Student: The target is a bacterial DUF559 domain-containing protein, possibly just one domain of it. What is its site like?

Target sequence: MAKKKINNYLGRNFKKKREADKITKEHRSTLMSKIKSKDTRFEEDFIRELKKRTRRRFTKNVQLIKGKPDIVFERIKVCVFLDSDFWHGWQYPRWKHLLKNDFWREKIQKNRIRDRKTSAYLRRNGWTVLRIWEHSIKMNNSNQIKKILQLLQDEKD

Starting minibinder: MTVEEIIKEILSLADFEDEEANEFMGQILNSAMSPSKYVSEKEFKKLLKESGLSEKDKKNLLKAFRIKNKNLPKFKEFQKEPKDDEDYKKLEE

Here is the predicted structure of the unmutated complex.
């Protein structure tokens, strides 16, 4: 791990401090990823099971499509998003009052608005959009895969 | 103690000196809402040590982590309750 060297603050503190801040931010991003990684295994397991259950080609984590869908069947224009429960606000009306005027209320509301607008945009542009909650995958992975397979069966050659 | 009271207790610890601590707390809340132990407490302490957060913020994050883990069965019950997300539907319109 890149840590601030002792010599940095003695000679070039403004530049070195900014470089250390950049490294620290990247390190924090890595730490956050490690915290998430135990739960993102459900996504890896889901994708692995999906790959076993269909011969159709799909791409993971597509950056070039609006909203960056987790799974894309490009030829038949099917997008799948795997939404985390907290950050995308599953049952948000029930617990949003607990988040009074703080960091998460703003972030979650932004995510919910963006999710709706992105899904609407993709649908207007000919995409079939499926959004699946994290807990639904954890509770019954196979059932969620069956939903995708049904969409694939409805498609033409 | 209800799930809402537990969430409120966790959020009472979210008076952070470093704004970056909010993201750590968010992941704790996410692991409560989709119940999991996530990482072990030993691993979480190690991640906090490397975080560069203030001692106050690390202490509060660790407390929140422990409260979440103590209450995982209640969060699992929360997952089974019926849902109707009218706010989410309204945003689509």

Tutor: It is largely helical, with nonpolar residues such as M32, F86 and W104 alongside charged ones such as D39, R94 and E134. Every structure and outcome here is computed, and nothing is measured.

Student: The first trial is F78W+D84F. Binder F78 rests against target W90 and R94, while D84 has no steady partner.

Tutor: Computed binding goes up, making this the running best. Binder W78 meets target W95, and F84 grazes target Q91 and R94. The larger ring may suit this aromatic patch, but either mutation could be responsible.

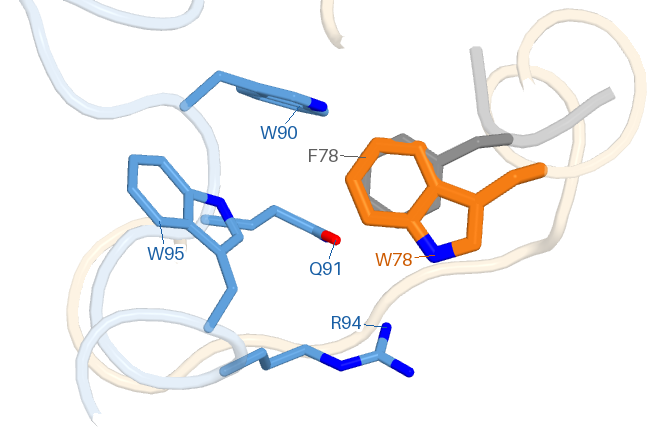
F78W near target W90, R94 and W95, with the old side chain gray, the new one orange and target residues blue. Dashes in these pictures mark polar contacts in a single prediction; only those that persist from model to model count as bonds in the text.

Student: What about Y38S? Binder Y38 hydrogen-bonds to the target's I35 backbone and lies against K38 and D39.

Tutor: It is expected to reduce affinity and is set aside. Serine only brushes target D39, so lost contact may be the cost in this particular design.

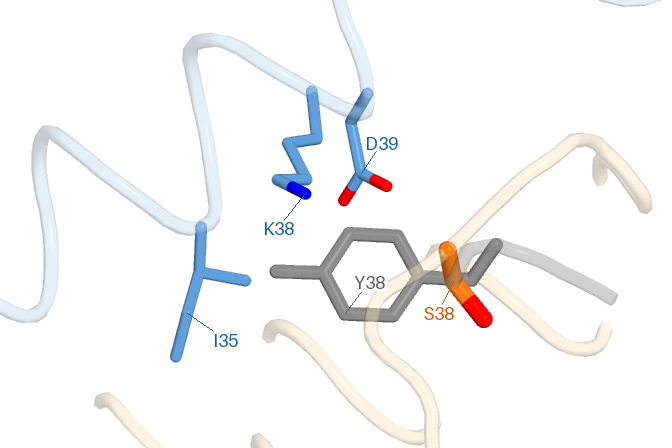
Y38S beside target I35, K38 and D39.

Student: And S34R? The serine hydrogen-bonds to target D85, E134 and K138.

Tutor: Computed binding goes down sharply, so serine stays. Arginine forms salt bridges with target D39 and E134, but these apparently cannot replace a small residue's close polar fit.

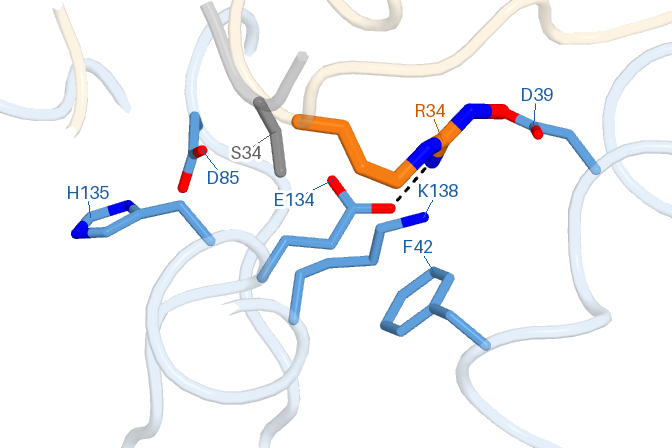
S34R among target D39, D85, E134 and K138.

Student: E17D shortens a binder loop residue with no stable target contact.

Tutor: Predicted affinity is about the same, and the mutation is not kept. Aspartate finds no partner either.

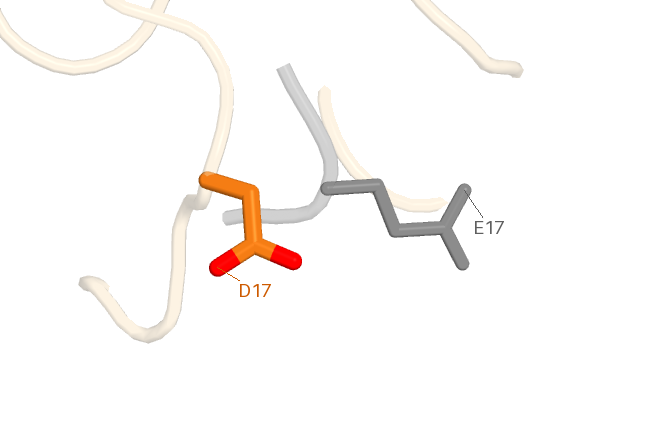
E17D, with the old binder laid onto the new pose and no target residue close enough to draw.

Student: K89E reverses a charge in binder helix 5, where lysine has no lasting target contact.

Tutor: Computed binding holds level, and lysine stays. Glutamate pairs with target R112, but a salt bridge may only repay the cost of taking its charges out of water.

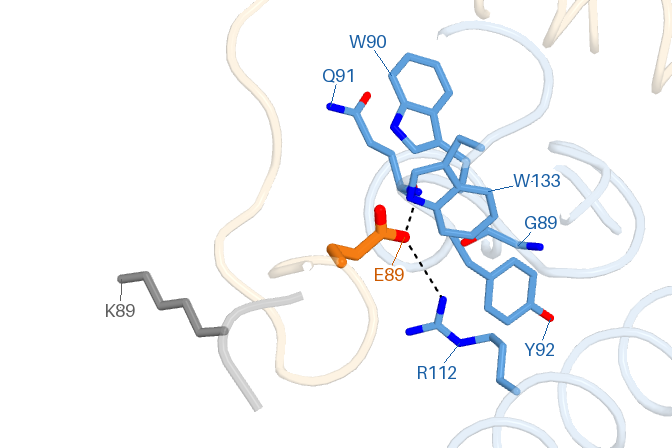
K89E near target R112 and W133, with the old binder laid onto the new pose.

Student: How does I7F+E23K+D85T+L91F fare? On the target, the isoleucine touches L98, the glutamate meets M32 and pairs with K107, the aspartate grazes Q91 and P93, and the leucine grazes R116.

Tutor: The set is expected to reduce affinity and is dropped. Binder F7 adds target W95, but T85 has no partner and K23 loses the salt bridge. Placing lysine near target K107 may hurt, though that change is not isolated.

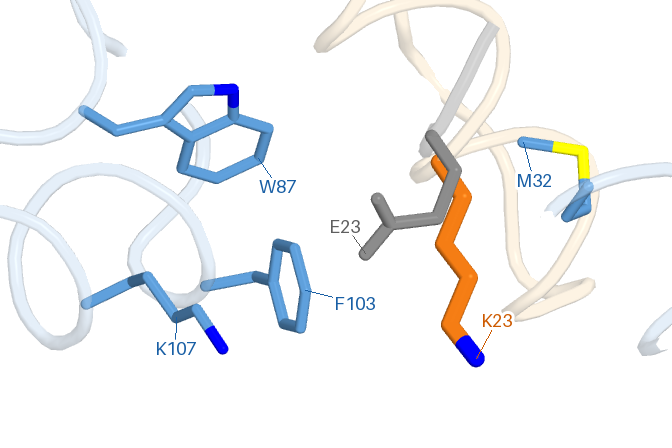
E23K near target M32 and K107.

Student: Next is E20F+N22L+E50K+K83L. Binder E20 and E50 form salt bridges with target R28 and K34, respectively. N22 contacts target N101, F103 and W104, and K83 touches target Q91.

Tutor: Computed binding goes up, and all four join the running best. Binder F20 covers target R28, L31 and M32, while L22 lies against target L10, F103 and W104. K50 reaches target L31, and L83 target W90. Broader nonpolar contact plausibly outweighs the lost salt bridges, with no single mutation earning the credit.

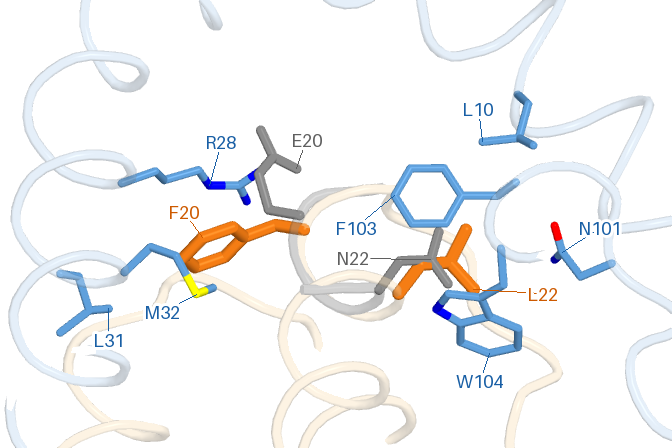
N22L and E20F with target R28, L31, M32, F103 and W104.

Student: What of F24V+N30L+S34E+Q79L? Binder F24 touches target I35, and N30 hydrogen-bonds to target E134 and the D85 and F86 backbone. S34 meets target D85, E134 and K138, and Q79 meets target W90, H135 and M139.

Tutor: Predicted affinity falls steeply, so none is kept. The pose shifts, binder V24 meets target L31, and L79 rests on target W90. Binder L30 loses the hydrogen bonds, and E34 sits near the like charges of target D39 and E134. Those two changes are plausible causes.

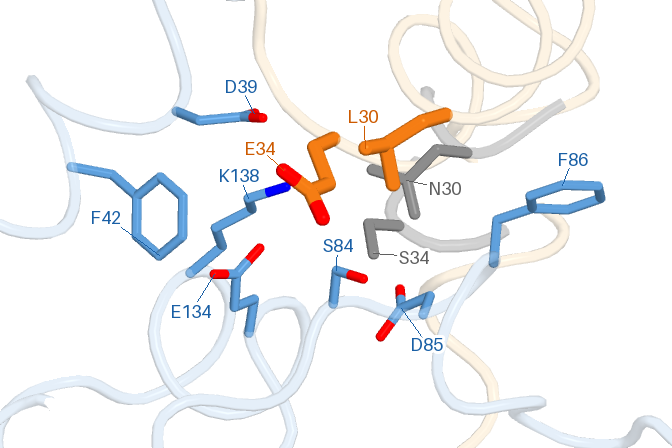
S34E and N30L near target D39, D85, F86 and E134.

Student: P35G replaces a loop proline that just brushes target K138.

Tutor: This is expected to enhance affinity and is carried forward. Glycine has no steady partner, so the contacts don't explain the gain. Perhaps a freer backbone helps the loop settle.

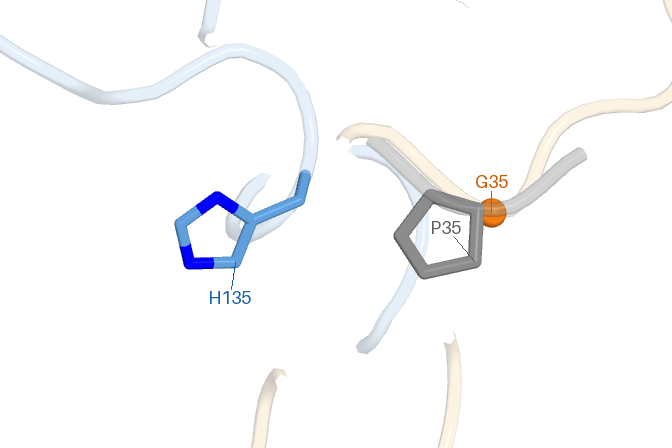
P35G near target H135.

Student: And E81L? That loop glutamate forms a salt bridge with target R94.

Tutor: Computed binding goes down, and glutamate stays. Leucine still touches target R94 but cannot pair with its charge, which probably matters here.

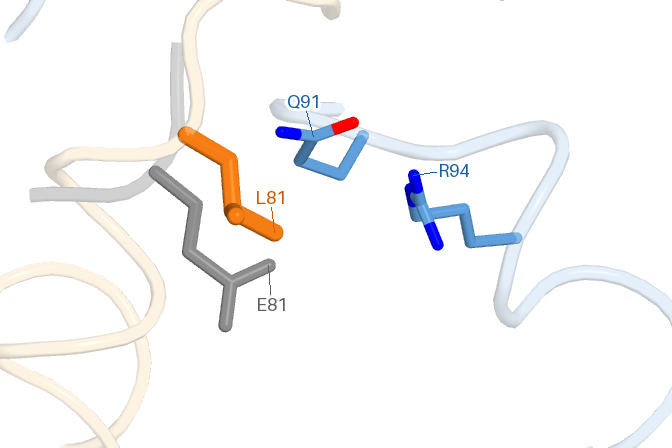
E81L beside target Q91 and R94.

Student: What does Y38D do? The tyrosine now touches target I35, K36 and D39 and hydrogen-bonds to E134.

Tutor: Predicted affinity hardly moves, and the running best stands. Aspartate gives up those contacts and sits near negatively charged target D39, so the contacts leave this tolerance unexplained.

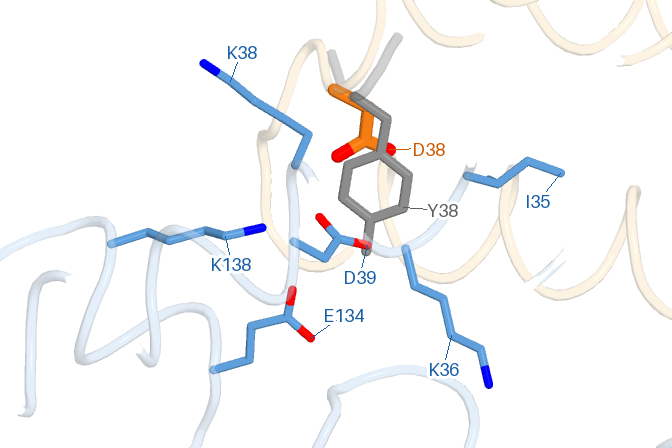
Y38D near target I35, K36, D39 and E134.

Student: G26D+Q27W alters binder helix 2. The glycine lightly touches target F86, W87 and W104, and the glutamine meets target I35.

Tutor: The pair is expected to reduce affinity and is discarded. Binder D26 hydrogen-bonds to target W104, and W27 to target D39. However, burying a charge among aromatic rings may be costly, and binder E19 and L22 lose touch with target F103.

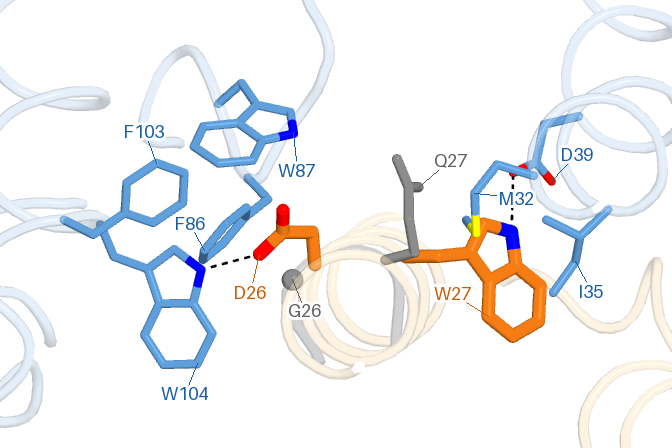
G26D and Q27W with target I35, D39, F86, W87 and W104.

Student: How about L11F+N30R? Binder L11 nestles against target L98, L99 and W104, while N30 bonds to the target backbone and E134.

Tutor: Computed binding goes far down, and neither is kept. Phenylalanine retains leucine's partners, whereas arginine trades the backbone bonds for salt bridges with target D39, E43 and E134. As with N30L, losing those bonds is a likely cause, though neither trial isolates it.

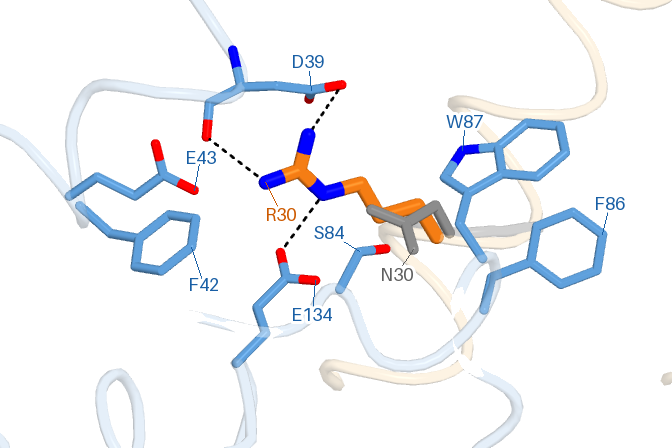
N30R among target D39, E43, F86 and E134.

Student: Then comes L22I+F24Y+W78L+D85N. On the target, the leucine touches N101, F103 and W104, the phenylalanine M32 and I35, and the tryptophan W90, Q91 and W95. The aspartate pairs with target R112.

Tutor: These are expected to reduce affinity greatly, so the running best is unchanged. Binder I22 keeps target F103 and W104, but Y24 loses target M32, L78 loses target W95, and N85 loses the salt bridge. Several losses may add up.

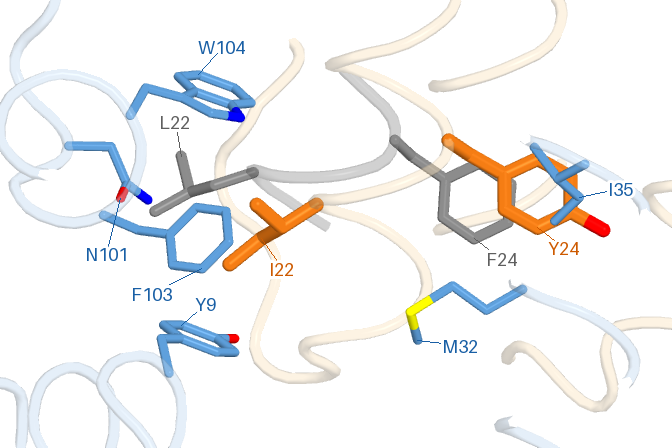
L22I and F24Y near target M32, I35, F103 and W104.

Student: And F24L+Y38S? Binder F24 lies against target M32 and I35, while Y38 contacts target I35, K36, D39 and E134.

Tutor: Computed binding goes up, and both are kept. Binder L24 retains target M32, S38 hydrogen-bonds to target D39, and Q27 gains a hydrogen bond to target W87. Since Y38S alone lowers predicted affinity in an earlier design, its effect may depend on its neighbours, or F24L may outweigh it.

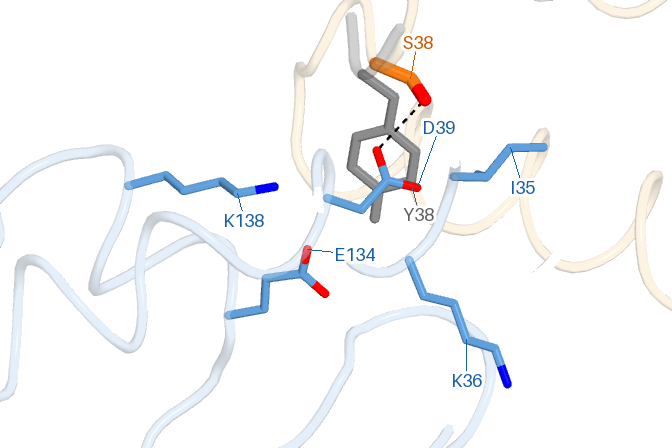
Y38S near target I35, K36, D39 and E134.

Student: Which design is best overall?

Tutor: The one carrying E20F+N22L+F24L+P35G+Y38S+E50K+W78's original mutation F78W, together with K83L+D84F. Its computed binding is far above the start's, and its interface is confidently predicted.

Final sequence: MTVEEIIKEILSLADFEDEFALELMGQILNSAMSGSKSVSEKEFKKLLKKSGLSEKDKKNLLKAFRIKNKNLPKFKEWQKEPLFDEDYKKLEE

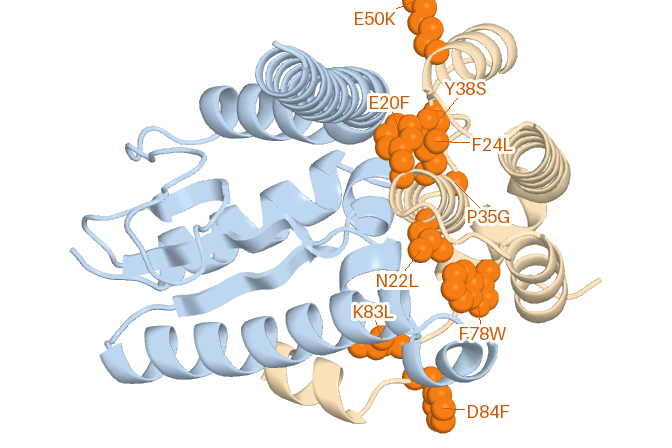
The final complex, with the target pale blue, the binder pale orange and side chains that differ from the start as orange spheres.

Student: So what does this target want from a binder?

Tutor: The predictions favor nonpolar side chains on its hydrophobic patches: binder L11 and L22 around target W104, F20 and L24 on target M32, L29 and M33 on target F86, and W78 and L83 by target W90. They also favor compact hydrogen-bonding residues at binder 30 and 34, glycine at 35, and acids at 81 and probably 23 and 85, facing target R94, K107 and R112. What suits binder 38 appears to depend on context.

They disfavor arginine at binder 34. Less certainly, since these mutations come in groups, they disfavor acids at 26 or 34, replacing N30, and shrinking W78. An extra salt bridge alone is no assurance of higher predicted affinity.